# Reshaping a nanobody against a bacterial monooxygenase

The target is a bacterial protein annotated as an antibiotic biosynthesis monooxygenase. The site combines a helical surface, an adjoining loop and neighbouring strand residues, with aromatic side chains and prolines lying among charged groups.

Target sequence: MYLVTGSFLFKQDDLERAKSIMQKIVEVGRTEAGIVRYTFYPDPVDPLRYFLFEEWETKETHDDHFNSDFMQATVPGLFECFAEPPEVNYYDATVVGTL

Starting nanobody: QVQLVESGGGLVQAGGSLRLSCAVSGRTRSIYAMGWFRQAPGKEREFVATIDWYWGKTLYADSVKGRFTISRDTAKNMVFLQMNSLKIEDTALYYCAVLRMSPHQNEEDLNSYAYWGQGTQVTVSS

Folding the sequences together gives this model.
Amino acid sequence: MYLVTGSFLFKQDDLERAKSIMQKIVEVGRTEAGIVRYTFYPDPVDPLRYFLFEEWETKETHDDHFNSDFMQATVPGLFECFAEPPEVNYYDATVVGTL
Amino acid sequence: QVQLVESGGGLVQAGGSLRLSCAVSGRTRSIYAMGWFRQAPGKEREFVATIDWYWGKTLYADSVKGRFTISRDTAKNMVFLQMNSLKIEDTALYYCAVLRMSPHQNEEDLNSYAYWGQGTQVTVSS
Repeated sequence: MYLVTGSFLFKQDDLERAKSIMQKIVEVGRTEAGIVRYTFYPDPVDPLRYFLFEEWETKETHDDHFNSDFMQATVPGLFECFAEPPEVNYYDATVVGTL
Repeated sequence: QVQLVESGGGLVQAGGSLRLSCAVSGRTRSIYAMGWFRQAPGKEREFVATIDWYWGKTLYADSVKGRFTISRDTAKNMVFLQMNSLKIEDTALYYCAVLRMSPHQNEEDLNSYAYWGQGTQVTVSS
């Protein structure tokens, strides 16, 4: 499985706009081929910090999503809301245990 | 379908200064970063400097650190390279380039850049 994680810090003045954009991204991303999980999570201590988790069946299904017309049109607006460069990591992973 | 036009090249004496400009037009959505590359006669194109479009973060080749400064004007879709303390080895054709948003982009890797200008010649004489 293909995992994507992100850590984002938003500008205070852009937080409500960022939330609206994140909602649209999740609503679209959850309908796409190969999607397993797609969620942004607020940090419980820092309200300007969000964590992104995506799980895709394959790297190719993630890349199709990222390169889509919707994402290419939408992601720039989200980037404008960041106070600093985002931290994004990509993993080829397997489940090694389940609780 | 982005177009880039470099300007500001020319002949300059060693120790002198020159400022390059690059204007970007067309579909400028999804610009992640802009960079300057150079190619001396008989050599491969090499990284000089990059600036990201959103936060102004810069990265420089070791050979130009402290002498060159990259800057941007996002309202005018322009990027600039201020070159100070020029050396004879800085003689090259200087290219402006656009890095688009993509998974796994590398700001120093010329193969990551989607659009290129025609270049502007910088010649440093003794």

Residues are numbered sequentially along each chain, without an antibody numbering scheme. All structures and binding effects here are computed, and none is measured. Each candidate is made from, and compared with, the best design so far, called the parent.

## 1. W55Y and H104S

The binder's Trp55, in CDR2, lies against target Phe79, Phe82, Glu84, Pro85 and Pro86 and hydrogen-bonds to the Phe82 backbone. His104, in CDR3, hydrogen-bonds to target Tyr2 and rests on Tyr90. Together, W55Y and H104S leave the predicted hold looser. No reliable pose emerges, so new contacts cannot be read, but serine is probably too short to reach the two tyrosines.

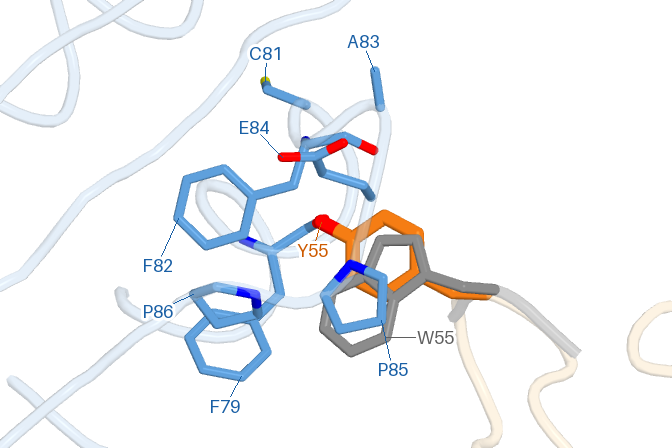
W55Y overlaid on the parent's pose near target Phe79, Phe82 and Pro85, with the old side chain gray, the new one orange and target residues blue. These views use one predicted model apiece and draw its polar contacts as dashes; the text follows the consensus of the predictions, so the two can differ.

## 2. S102L and H104W

In CDR3, Ser102 only grazes target Phe66, while His104 meets Tyr2 and Tyr90. The sequence containing S102L and H104W is predicted to bind more loosely. Its placement is uncertain, and either larger side chain might crowd the loop.

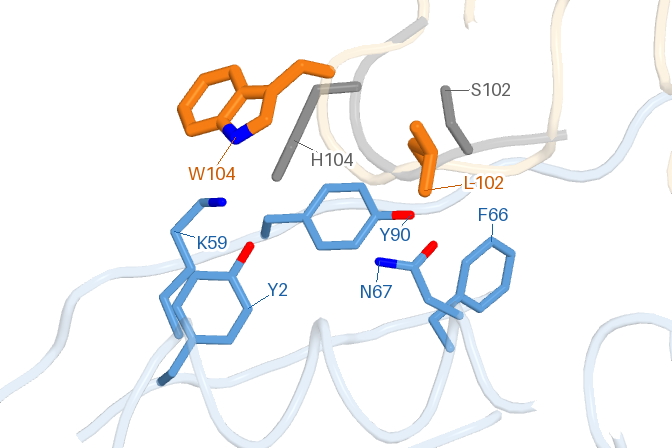
S102L and H104W with target Tyr2, Phe66 and Tyr90.

## 3. Y54Q and P103K

The binder's Tyr54, in CDR2, leans on target Phe79 and Glu80, and Pro103, in CDR3, sits against His62 and Phe66. Predicted binding under Y54Q and P103K is impaired, with no dependable pose. Losing an aromatic face or the proline's backbone restraint could account for it.

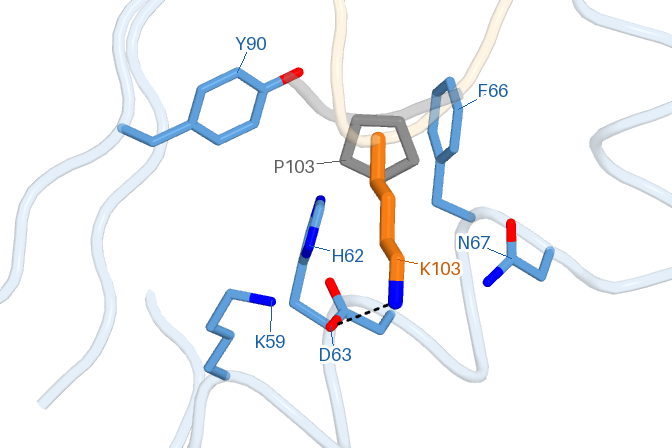
P103K among target His62, Asp63 and Phe66.

## 4. M101F and H104R

Met101, in CDR3, occupies a hydrophobic patch formed by target Phe66, Val75, Pro76 and Phe79, and His104 contacts Tyr2 and Tyr90. Incorporating M101F and H104R is expected to boost affinity greatly, and this candidate becomes the parent.

Phe101 covers the same patch, and its backbone hydrogen-bonds to target Gln72. Arg104 keeps the Tyr2 hydrogen bond and Tyr90 contact while adding a salt bridge to target Asp63. It also lies along target Lys59, despite their like charges. The binder's Pro103 now touches Asp63 too. A rigid ring plausibly fills the patch better than methionine, and arginine brings reach and charge, but their contributions cannot be separated.

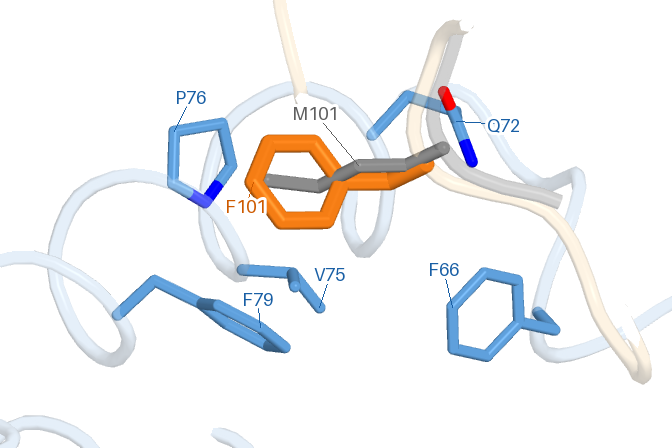
M101F amid target Phe66, Val75, Pro76 and Phe79.

## 5. Y54F and F101M

Y54F removes the hydroxyl from the binder ring beside target Phe79 and Glu80, while F101M returns methionine to the hydrophobic patch. The model says the pair severely weakens the interface, and it finds no convincing pose. The reversal may undo part of the previous gain, though the hydroxyl could matter as well.

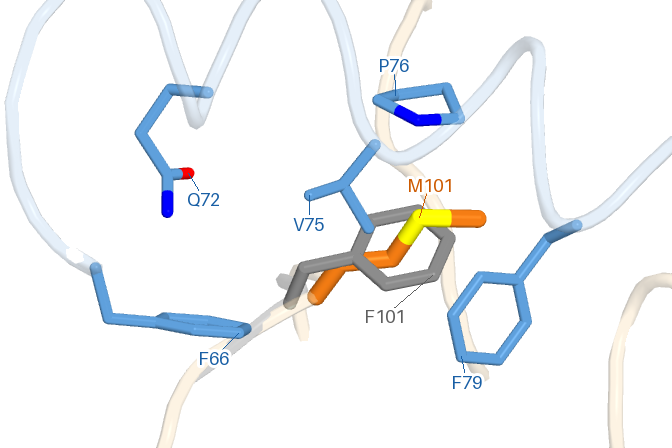
F101M overlaid on the parent's pose, with target Phe66, Val75 and Phe79.

## 6. Y32L and S102Y

The binder's Tyr32, in CDR1, contacts target Phe79, and Ser102 brushes Phe66. Y32L with S102Y leaves the modelled hold much looser and the placement unresolved. Leucine gives up an aromatic contact, and position 102 may have little room for a ring.

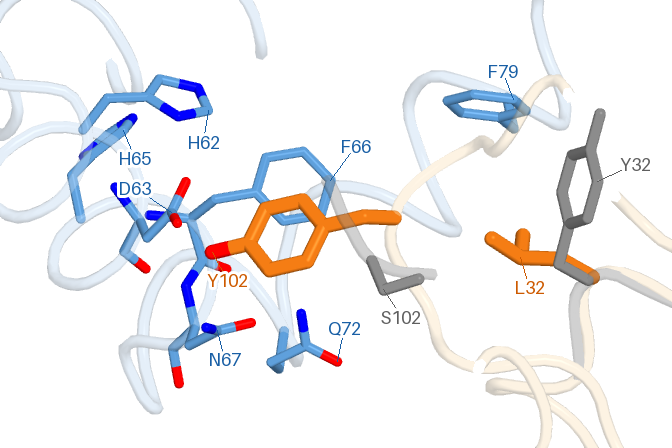
Y32L and S102Y overlaid on the parent's pose, with target Phe66, Asn67 and Phe79.

## 7. Y54E and W55L

These CDR2 neighbours, Tyr54 and Trp55, together cover target Phe79, Glu80 and the loop from Phe82 to Pro86. The sequence containing Y54E and W55L is predicted to bind far more loosely, with no trustworthy pose. Both rings are gone, and the new glutamate may be repelled by target Glu80.

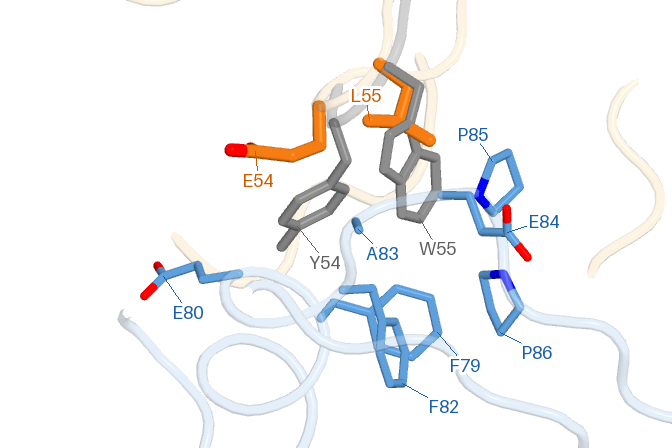
Y54E and W55L overlaid on the parent's pose, with target Phe79, Glu80 and Pro85.

## 8. R100Y and P103R

In CDR3, Arg100 hydrogen-bonds to target Gln72, and Pro103 nestles against His62, Asp63 and Phe66. Computed binding under R100Y and P103R is badly impaired, and no clear pose forms. Both candidates with a long cation at 103 have lost ground, which hints that compact proline suits this spot, although each carries another change.

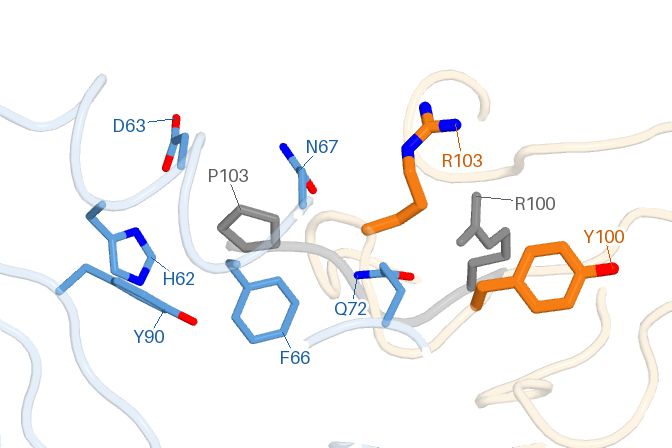
R100Y and P103R overlaid on the parent's pose, with target Asp63, Phe66 and Gln72.

## 9. W55Y and R100Q

The binder's Trp55 lies along the target loop around Pro85, while Arg100 reaches Gln72. Incorporating W55Y and R100Q is expected to reduce affinity sharply. Without a credible pose the cause is unclear, though tyrosine at 55 has now appeared in two losing pairs, and its hydroxyl may fit poorly.

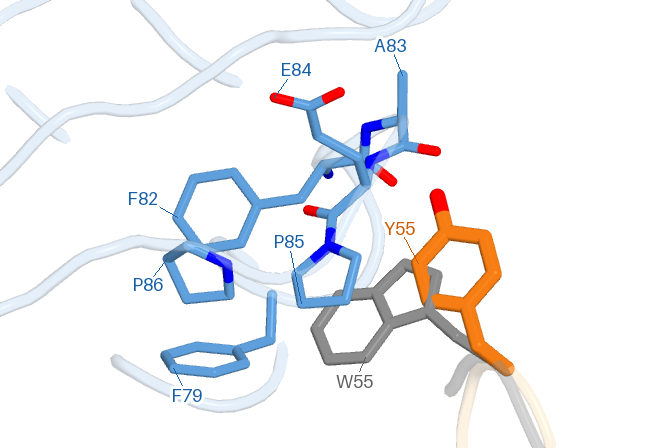
W55Y overlaid on the parent's pose, with target Phe82, Pro85 and Pro86.

## 10. Y32F and Y54F

The binder's Tyr32 and Tyr54 both touch target Phe79, and Tyr54 also meets Glu80. According to the model, Y32F with Y54F weakens the interface drastically and leaves it ill-defined. Only the hydroxyls are removed, and neither has a clear hydrogen-bond partner on the target, so the contacts do not explain this loss.

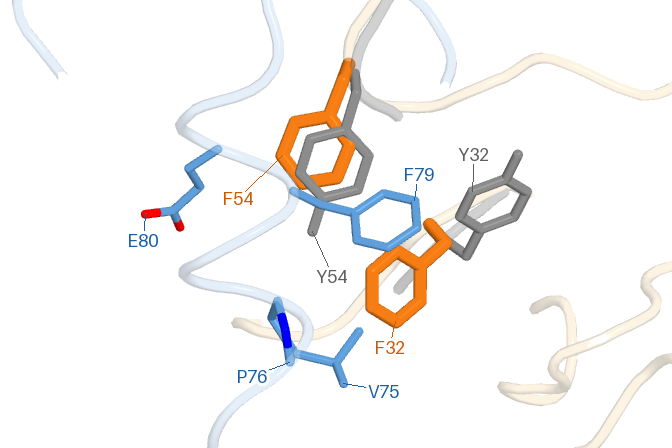
Y32F and Y54F overlaid on the parent's pose, with target Pro76, Phe79 and Glu80.

## 11. Y54R and S102G

Tyr54 of the binder rests on target Phe79 and Glu80, and Ser102 skims Phe66. Y54R with S102G leaves the predicted hold far looser, with no settled pose. Any attraction between arginine and Glu80 seems insufficient to offset the lost ring or a more flexible CDR3.

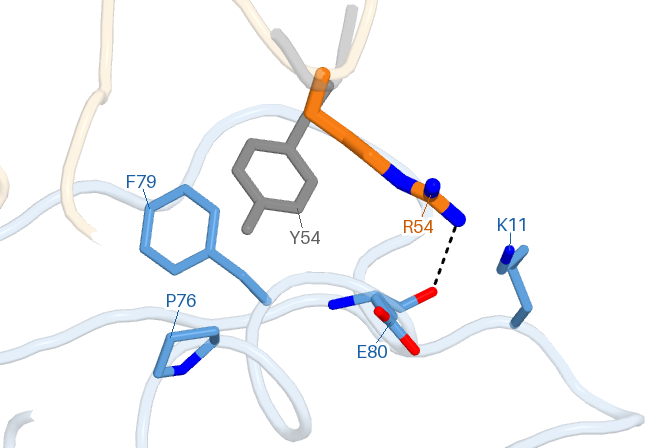
Y54R near target Phe79 and Glu80.

## 12. Y54W and R104G

Y54W enlarges the binder ring beside target Phe79, while R104G removes the side chain that engages Tyr2, Asp63 and Tyr90. This sequence is predicted to bind much more loosely and cannot be placed reliably. Deleting the arginine's contacts could be explanation enough, so we learn little about tryptophan at 54.

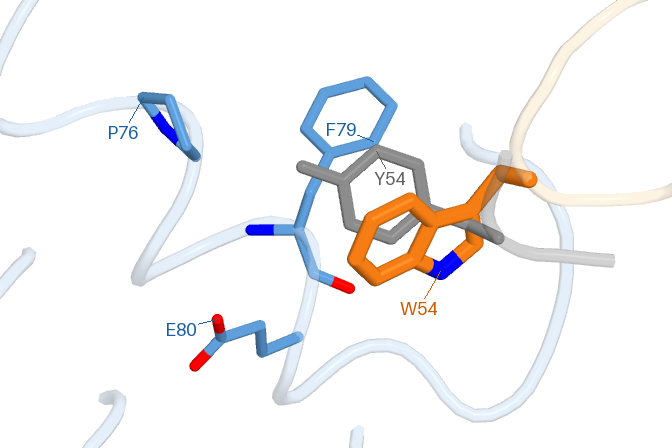
Y54W beside target Pro76, Phe79 and Glu80.

## 13. W55L and R104Y

The binder's Trp55 covers the target loop, and Arg104 links Asp63 with Tyr2 and Tyr90. Modelled binding under W55L and R104Y is heavily impaired, and the pose is indeterminate. Leucine offers no flat face and tyrosine cannot form the salt bridge, so both ends of the interface may suffer.

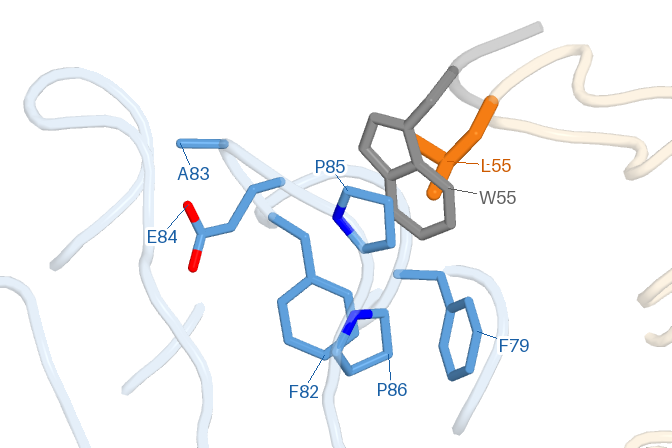
W55L with target Phe79, Phe82 and Pro85.

## 14. R29D and W55F

Arg29, in CDR1, makes only glancing contact with target Pro76, whereas Trp55 spans Phe79 and the adjoining loop. Incorporating R29D and W55F is expected to boost affinity, and both changes are carried forward.

Asp29 remains marginal. Phe55 gives up target Phe79 but keeps Phe82, Glu84, Pro85 and Pro86, while the binder's Pro103 trades Asp63 for Tyr90. A smaller nonpolar ring apparently suffices on this loop. The contacts do not explain the gain itself, which could come from either change.

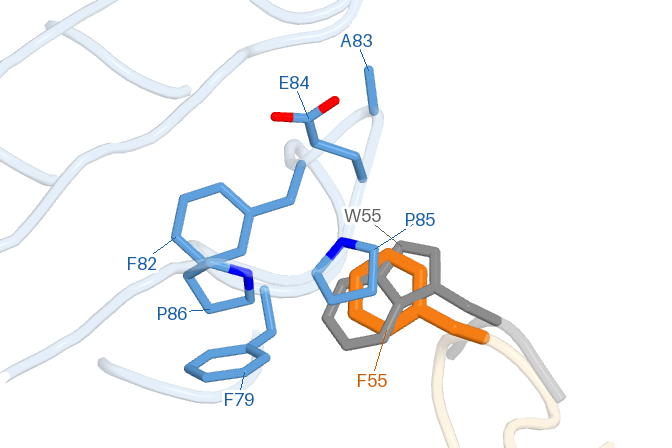
W55F with target Phe82, Glu84, Pro85 and Pro86.

## 15. R100G and Q105I

In CDR3, Arg100 hydrogen-bonds to target Gln72, and Gln105 has no persistent partner on the target. The model says R100G with Q105I strengthens the interface, making this the new parent.

Neither new residue keeps steady contact with the target, so the arginine's hydrogen bond is dispensable here. An effect on loop shape is conceivable, but no new contact accounts for the improvement.

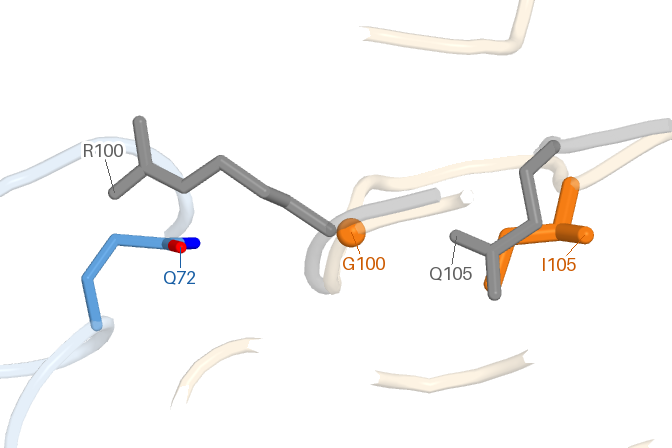
R100G and Q105I, with target Gln72.

## 16. Y54I and R104T

The binder's Tyr54 contacts target Phe79 and Glu80, and Arg104 engages Tyr2, Lys59, Asp63 and Tyr90. Y54I with R104T leaves the predicted hold much looser.

Ile54 still touches both its partners, but Thr104 makes no lasting contact, and the binder's Phe55 slips off target Pro86. The missing arginine network is the likeliest cause, though isoleucine may contribute.

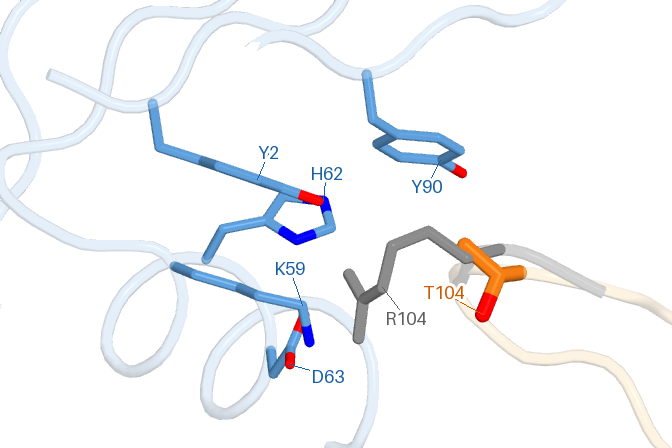
R104T with target Tyr2, Lys59, Asp63 and Tyr90.

## 17. F55H and F101S

The binder's Phe55 lies on the target loop, and Phe101 fills the patch between Phe66 and Phe79. The sequence containing F55H and F101S is predicted to bind far more loosely, with no reliable pose. Both changes put polar groups on largely nonpolar surfaces, and serine would probably leave the patch uncovered.

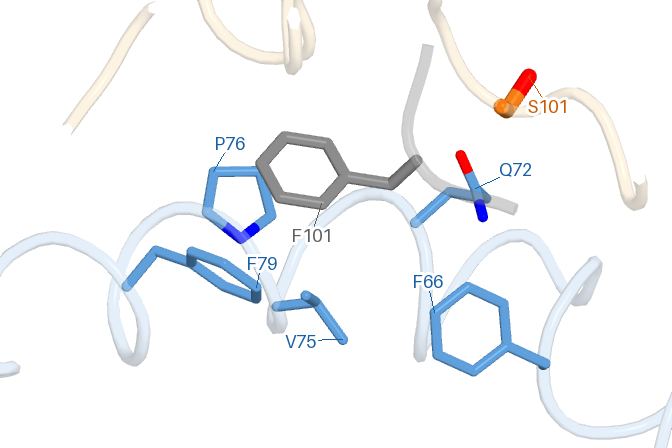
F101S overlaid on the parent's pose, with target Phe66, Val75, Pro76 and Phe79.

## The resulting design

Candidate 15 is the best overall, carrying R29D, W55F, R100G, M101F, H104R and Q105I. Its predicted binding is far better than that of the starting nanobody, and its interface is modelled with confidence.

Final sequence: QVQLVESGGGLVQAGGSLRLSCAVSGRTDSIYAMGWFRQAPGKEREFVATIDWYFGKTLYADSVKGRFTISRDTAKNMVFLQMNSLKIEDTALYYCAVLGFSPRINEEDLNSYAYWGQGTQVTVSS

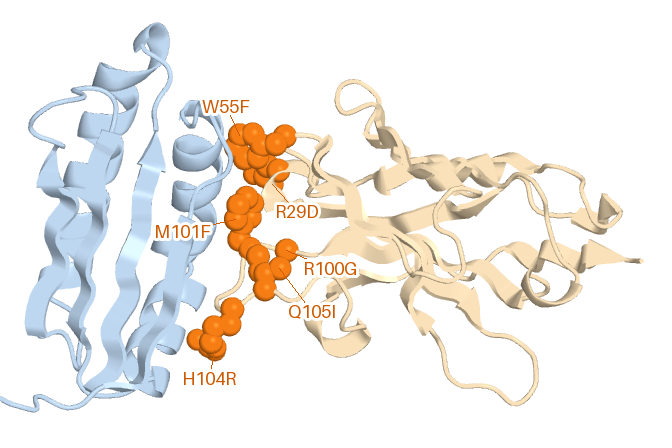
The final complex, with the target pale blue, the binder pale orange and side chains that differ from the start as orange spheres.

## What this target wants

The predictions favor phenylalanine at binder position 101, against target Phe66, Val75, Pro76 and Phe79, and another at 55, on the loop from Phe82 to Pro86. At 104 they favor arginine, long enough to join target Tyr2, Asp63 and Tyr90. Between these sit the binder's Tyr32 and Tyr54 on target Phe79, and Pro103 against His62, Asp63, Phe66 and Tyr90; no candidate replacing any of them improves.

The predictions argue against short or aromatic replacements for Arg104, serine at 101, leucine, tyrosine or histidine at 55, long cations at 103, and replacing Ser102. Binder positions 29, 100 and 105 can accept changes while making little direct contact. Every change was tested in a pair, so these preferences are inferred from combinations.